The target is the YciI-like protein from Pseudomonadota.

Target sequence: MKNIFVVILRYIVPIETIDEYRSAHLNFLDHLYTKGVFITSGTQNPRSGGIMLAKAENRSALKTILAEDPFNVHNLAEYQIIEFTPTRYSEKFKAILDETQ

Starting antibody Fv, numbered sequentially along each chain: VH: EVQLQESGPSLVKPSQTLSLTCSVTGDSIRSREWSWIRKFPGNKLEYMGYIFADGRTYYHPSLKSRISITRDTSKNQYYLQLNSVTTEDTATYYCARLPFDYWGQGTSVTVSS VL: DIVLTQSPATLSVTPGDSVSLSCRASQSVGKALHWYQQKSHESPRLLIKYASELESGIPSRFSGSGSGTDFTLSINSVETEDFGMYFCQQGFGPHPTFGGGTKLEIK

This is the structural model for those sequences.
Amino acid sequence: MKNIFVVILRYIVPIETIDEYRSAHLNFLDHLYTKGVFITSGTQNPRSGGIMLAKAENRSALKTILAEDPFNVHNLAEYQIIEFTPTRYSEKFKAILDETQ
Amino acid sequence: EVQLQESGPSLVKPSQTLSLTCSVTGDSIRSREWSWIRKFPGNKLEYMGYIFADGRTYYHPSLKSRISITRDTSKNQYYLQLNSVTTEDTATYYCARLPFDYWGQGTSVTVSS
Amino acid sequence: DIVLTQSPATLSVTPGDSVSLSCRASQSVGKALHWYQQKSHESPRLLIKYASELESGIPSRFSGSGSGTDFTLSINSVETEDFGMYFCQQGFGPHPTFGGGTKLEIK
Repeated sequence: MKNIFVVILRYIVPIETIDEYRSAHLNFLDHLYTKGVFITSGTQNPRSGGIMLAKAENRSALKTILAEDPFNVHNLAEYQIIEFTPTRYSEKFKAILDETQ
Repeated sequence: EVQLQESGPSLVKPSQTLSLTCSVTGDSIRSREWSWIRKFPGNKLEYMGYIFADGRTYYHPSLKSRISITRDTSKNQYYLQLNSVTTEDTATYYCARLPFDYWGQGTSVTVSS
Repeated sequence: DIVLTQSPATLSVTPGDSVSLSCRASQSVGKALHWYQQKSHESPRLLIKYASELESGIPSRFSGSGSGTDFTLSINSVETEDFGMYFCQQGFGPHPTFGGGTKLEIK
């Protein structure tokens, strides 16, 4: 069974401070893409935070991973984690769900 | 394949403005973040700043009074403008995609009379 | 700024030797420490990301280790193509910073 998580970041500091740490945050995201944790991510429109779609064993494992995000370490954003089970999906998305973690 | 290429003058006089162009192929500058980095004589690398996918910028505090990074999405190019240069700005200038997985070839700029 | 101090400044070796290059950070950067190679007249090339993760296409003779403030890049059996500059870079603080580099040269 594939555990899919939506991670919603809400910035709690001025955008200028977010921009200052964005390169560090991008390093963190790239690291987790390489490990197959993140499926996709992006900046919210309007720009008040970010959204990440992730695969993880469980919520606790994902919380441990997210604790290392520079935005989290430097207290720049708050994280909401929403877990769901995909019950409908496109054929292209099925390949992502079938990937071994 | 993502490729970046710098272009611009190799010689700029003190007090003038240094202007460089980065041409990007294989990726759209409307996505990701695009940066400028320079290497001084003596091999010191300095991160200068970047432009976001949405056109917003971040500049290193030491440069923010005289740096400007802009883009033209129709040409898939972004630009560096560094005002009031001195001989201490002599360096090789690189464009690079964050988080620095693709770099341009670099362009050597000398600030001299 | 987070200061990265690389040592030694120059390392002279014979092809076939195994070597280690050091990078020390002025404060903890966790594992967000990356290594680049730059040969003469070339752009930097990413070798190792996140202290120990080998970038795709990089030979397995390269490896990295460390966390926090002390990091090491190791090259087992140096080849002639490995001579050049090596830089570390932290991706943890408010903006990236680079070490001063280690020059790997033929003895």

All structures and binding effects described here come from computation, not measurement.

The first mutant changes heavy-chain proline 99 to tyrosine and light-chain glycine 91 to arginine. Predicted affinity holds about level. Tyr99, in CDR-H3, rests against the target's Asp30 as the proline did. In CDR-L3, Arg91 hydrogen-bonds to target Asn27, which the glycine only grazed, but light-chain His34 loses its own bond to that residue. The exchange may cancel out, and the starting design remains the baseline.

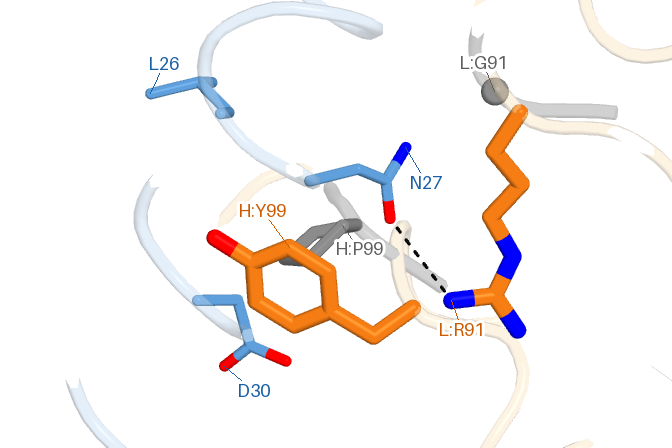
Heavy-chain proline 99 to tyrosine and light-chain glycine 91 to arginine near target Leu26, Asn27 and Asp30, with old side chains gray, new ones orange and target residues blue. Only one of the repeated predictions is pictured each time, with dashes for its possible hydrogen bonds; the text counts only contacts that most of the models share.

Changing light-chain proline 94 to leucine and proline 96 to alanine makes predicted affinity fall sharply. These CDR-L3 prolines lay against the target's Glu20, Tyr21 and Ser23, and without them no reliable complex emerges. Proline restricts the backbone, so the pair may hold the loop in shape. The baseline stays.

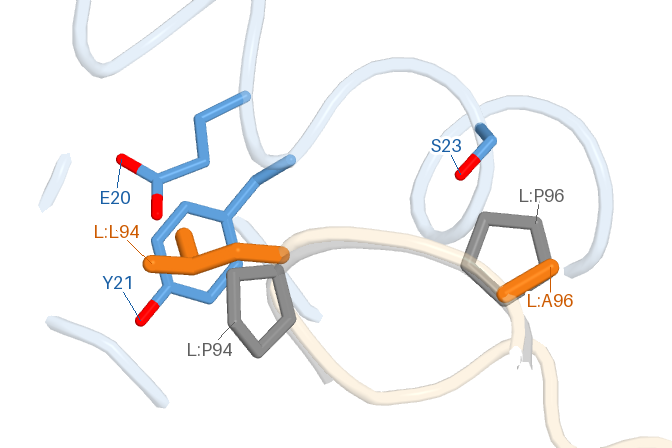
Light-chain proline 94 to leucine and proline 96 to alanine, overlaid on the earlier pose beside target Glu20, Tyr21 and Ser23.

Heavy-chain proline 99 to isoleucine, with light-chain tyrosine 50 to phenylalanine, leaves predicted binding much the same. Ile99 only brushes the target. Phe50, in CDR-L2, gives up hydrogen bonds to the backbone of target Asn27 and Phe28 but still lies against Asn27 and His31, suggesting that the ring matters more than its hydroxyl. Neither substitution is kept.

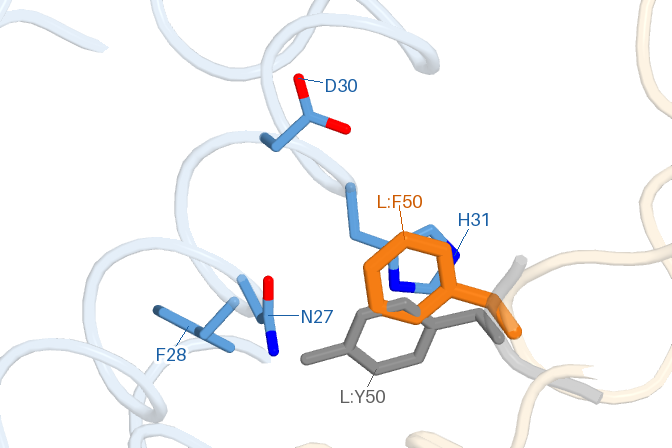
Light-chain tyrosine 50 to phenylalanine beside target Asn27, Phe28 and His31.

Heavy-chain aspartate 54 to serine, with light-chain tyrosine 50 to lysine, is predicted to diminish binding greatly. The mutant has no dependable pose and is dropped. Asp54, in CDR-H2, had no stable target contact, so suspicion falls on the lost aromatic ring, though the pairing prevents a firm assignment.

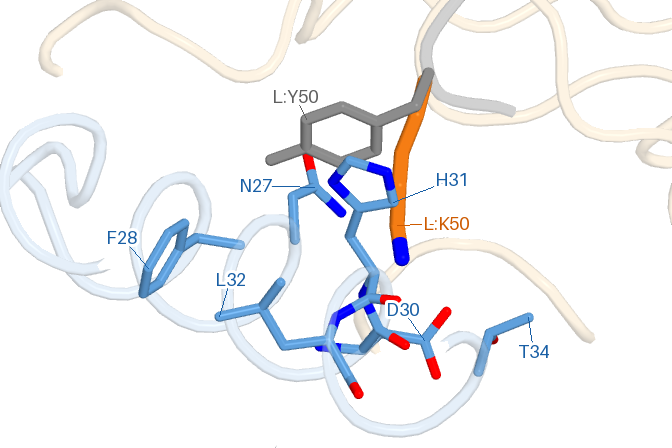
Light-chain tyrosine 50 to lysine, overlaid on the earlier pose near target Asn27, Asp30 and His31.

With light-chain glycine 93 to serine alone, predicted affinity falls steeply. The glycine only skimmed the target's Tyr21 and Ala24, yet the mutant cannot be placed with confidence. Contacts do not explain this; CDR-L3 may need a backbone conformation that glycine adopts most easily. Gly93 stays.

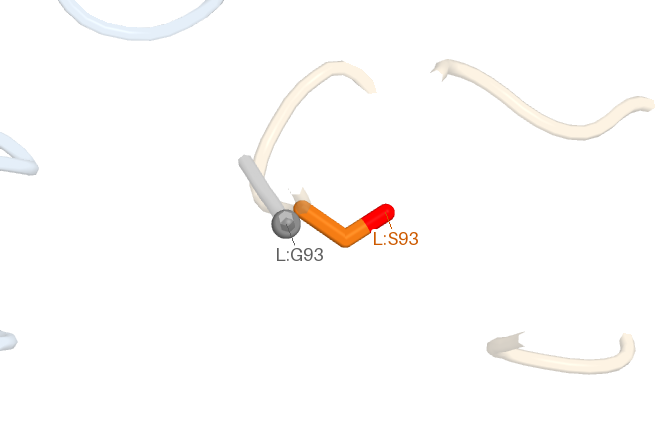
Light-chain glycine 93 to serine, with no target residue close enough to draw.

Next come heavy-chain tyrosine 58 to asparagine and light-chain glycine 91 to serine. Predicted affinity rises. Asn58, in CDR-H2, largely withdraws from the target's Asp19 and Glu20, while Ser91 settles against target Asn27. Light-chain His34 loses its bond to Asn27, but the backbone of light-chain Phe92 gains one to target His74. CDR-L3 may be better seated, although neither substitution can be credited alone. This mutant becomes the baseline.

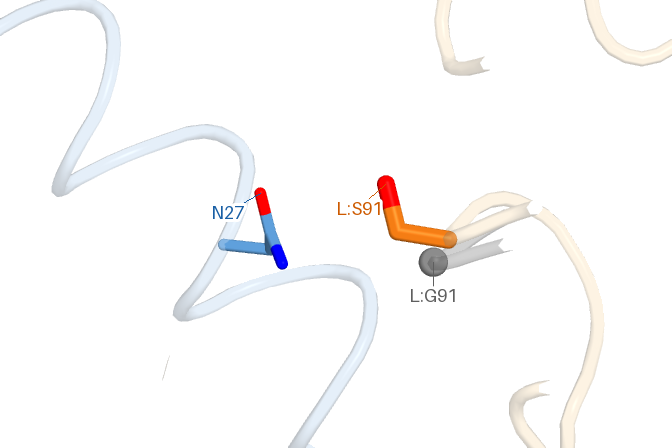
Light-chain glycine 91 to serine beside target Asn27.

Heavy-chain aspartate 54 to serine, now by itself, has little effect on predicted affinity. In the current baseline Asp54 forms a salt bridge with target Arg22. Serine loses it, but heavy-chain Glu33 pairs with the arginine instead, which may compensate. The result also points toward light-chain Lys50 as the earlier problem, albeit on a different baseline. Asp54 is retained.

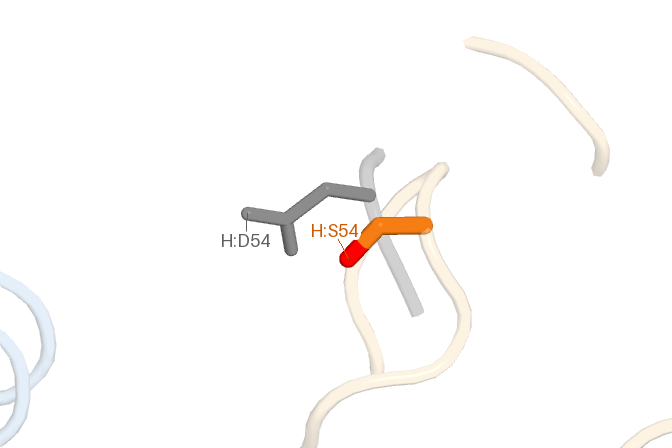
Heavy-chain aspartate 54 to serine, with the old binder overlaid on the new pose and no target residue close enough to draw.

Substituting light-chain serine 91 to isoleucine is predicted to diminish binding. Isoleucine still touches target Asn27, and light-chain His34 regains its bond there, but the backbone bond from light-chain Phe92 to target His74 disappears. A branched side chain may shift the loop in a way that flexible arginine need not. Serine stays.

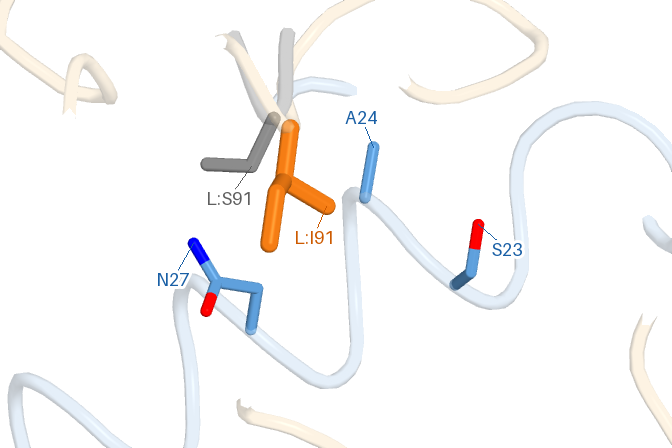
Light-chain serine 91 to isoleucine beside target Ser23, Ala24 and Asn27.

Heavy-chain tyrosine 50 to methionine and light-chain glycine 93 to threonine together bring a large fall in predicted affinity. Met50, in CDR-H2, preserves the contact with target Ser23, and Thr93 hardly reaches target Ala24. The bond to target His74 is again lost, and heavy-chain Glu33 ends up near the like-charged target Asp30. The result fits a need for glycine at 93, though methionine may contribute. Both are discarded.

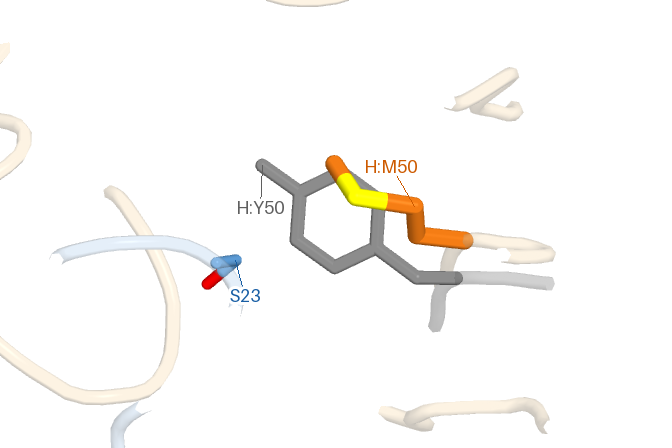
Heavy-chain tyrosine 50 to methionine beside target Ser23.

For light-chain proline 96 to serine, predicted affinity falls. Proline made only a faint contact with target Ser23, and serine makes no lasting one. So small a contact loss suggests that the proline mainly supports the shape of CDR-L3. The baseline is unchanged.

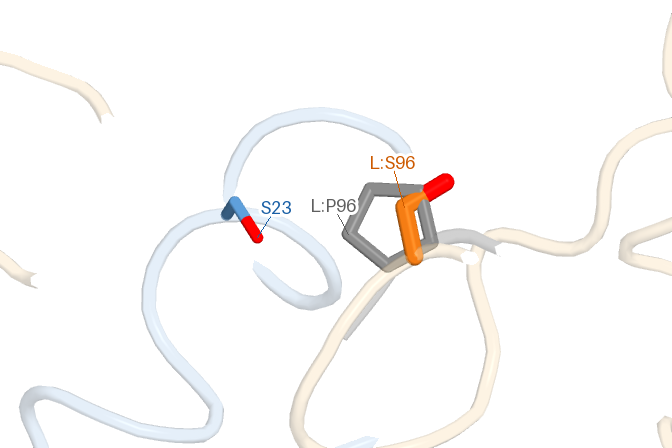
Light-chain proline 96 to serine near target Ser23.

Changing light-chain phenylalanine 92 to leucine is predicted to boost binding. The ring lay against the target's Val73 and His74. Leucine nestles against Pro70 and Val73 while keeping the backbone hydrogen bond to His74. A compact aliphatic side chain probably fits this nonpolar helical patch better, and Leu92 joins the baseline.

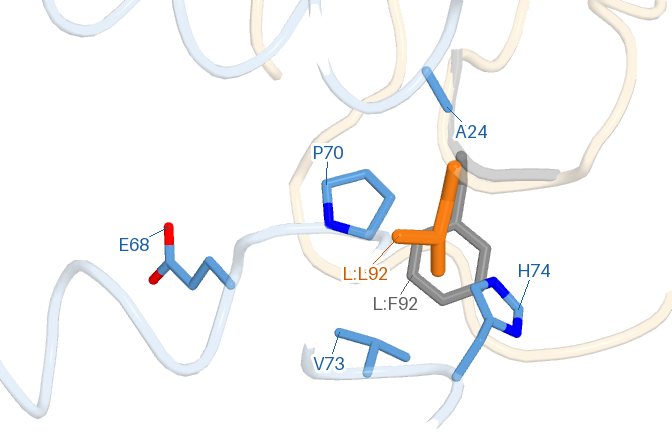
Light-chain phenylalanine 92 to leucine beside target Pro70, Val73 and His74.

The next mutant combines heavy-chain arginine 32 to leucine, glutamate 33 to lysine and tyrosine 50 to tryptophan. Predicted affinity falls drastically, and no credible pose is found. In CDR-H1, Arg32 had formed a salt bridge with target Asp30 and Glu33 had touched target Leu26, while Tyr50 met target Ser23. The lost bridge, reversed charge or larger ring could each be responsible. None is adopted.

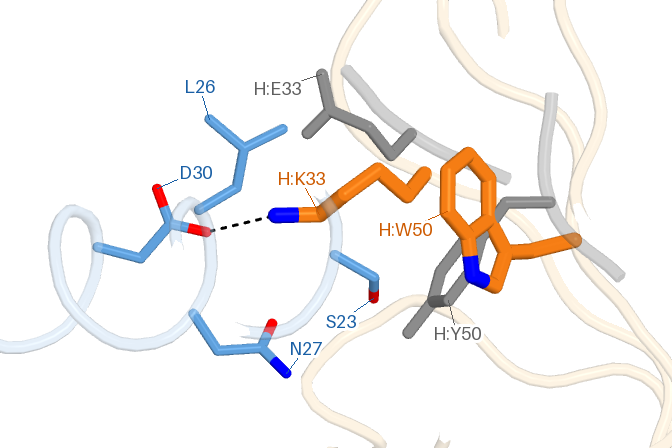
Heavy-chain glutamate 33 to lysine and tyrosine 50 to tryptophan near target Ser23, Leu26 and Asp30.

With heavy-chain arginine 56 to tyrosine, light-chain lysine 31 to threonine and light-chain glutamate 53 to aspartate, predicted affinity rises. Arg56, in CDR-H2, sat near the target's similarly positive Arg47, whereas Tyr56 leans on target Asp19 and Arg22. Thr31, in CDR-L1, just reaches target Glu68. Asp53, in CDR-L2, preserves the hydrogen bond to target His31 and the salt bridge to Lys35. Relief of charge repulsion is a plausible cause, but it is not isolated. All three enter the baseline.

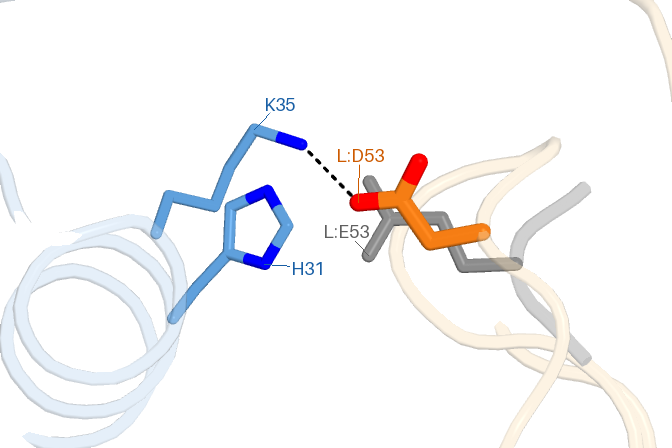
Light-chain glutamate 53 to aspartate beside target His31 and Lys35.

Pairing heavy-chain tyrosine 50 to asparagine with light-chain serine 91 to tyrosine is predicted to diminish binding severely. Asn50 hydrogen-bonds to target Ser23, and Tyr91 spreads across target Ser23, Ala24 and Asn27. However, heavy-chain Leu98 loses contact with target Ser23 and Leu26, and heavy-chain Tyr56 with target Arg22. The new ring may push the heavy chain off the helix, or the missing ring may have supported it. The baseline stands.

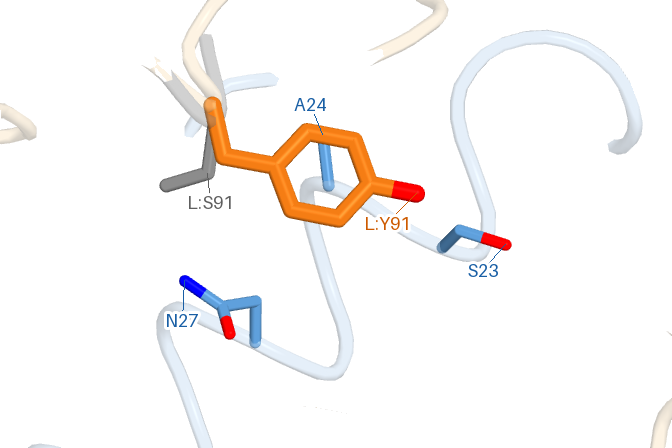
Light-chain serine 91 to tyrosine beside target Ser23, Ala24 and Asn27.

Heavy-chain glutamate 33 to aspartate leaves predicted affinity essentially unchanged. The shorter side chain keeps its charge but scarcely reaches target Leu26, so that contact appears to contribute little. Glu33 is kept.

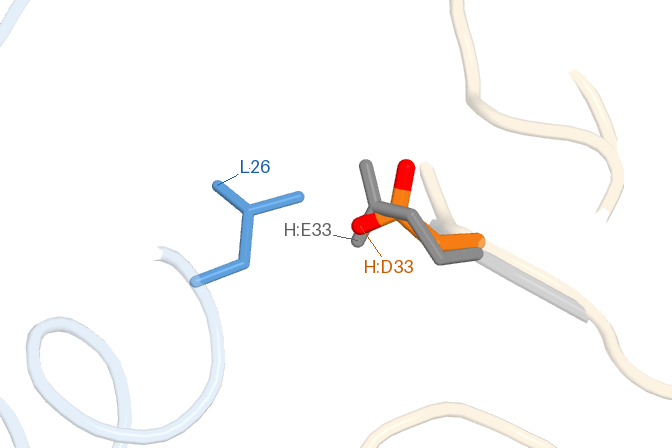
Heavy-chain glutamate 33 to aspartate near target Leu26.

The best design therefore carries heavy-chain Tyr56 and Asn58 with light-chain Thr31, Asp53, Ser91 and Leu92. Its modelled interface is confident, and its predicted affinity is far above that of the start.

Final sequence: VH: EVQLQESGPSLVKPSQTLSLTCSVTGDSIRSREWSWIRKFPGNKLEYMGYIFADGYTNYHPSLKSRISITRDTSKNQYYLQLNSVTTEDTATYYCARLPFDYWGQGTSVTVSS VL: DIVLTQSPATLSVTPGDSVSLSCRASQSVGTALHWYQQKSHESPRLLIKYASDLESGIPSRFSGSGSGTDFTLSINSVETEDFGMYFCQQSLGPHPTFGGGTKLEIK

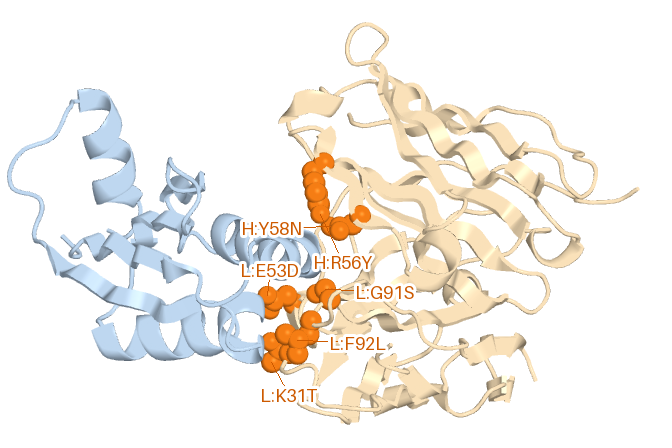
The whole final complex, with the target pale blue, the binder pale orange and side chains that differ from the start as orange spheres.

For this target, the predictions favor covering the helical surface from Asp19 to Lys35 with aromatic and aliphatic side chains. Heavy-chain Tyr50, Phe52, Tyr56 and Leu98 gather around the target's Arg22, Ser23 and Leu26, and an aromatic ring at light-chain 50 meets target His31. Complementary charges accompany them: heavy-chain Arg32 faces target Asp30, an acid at light-chain 53 faces target Lys35, and the more dispensable heavy-chain Asp54 faces target Arg22. Heavy-chain 99 appears tolerant.

In light-chain CDR-L3, the predictions favor serine at 91 against target Asn27, leucine at 92 against target Pro70 and Val73 with its backbone bonded to His74, and keeping Gly93, Pro94 and Pro96. They argue against isoleucine at light-chain 91 and any replacement tried for Gly93 or Pro96. On evidence from combined substitutions only, they also discourage tyrosine at light-chain 91, lysine at light-chain 50, replacing heavy-chain Tyr50, and a positive charge near target Arg47.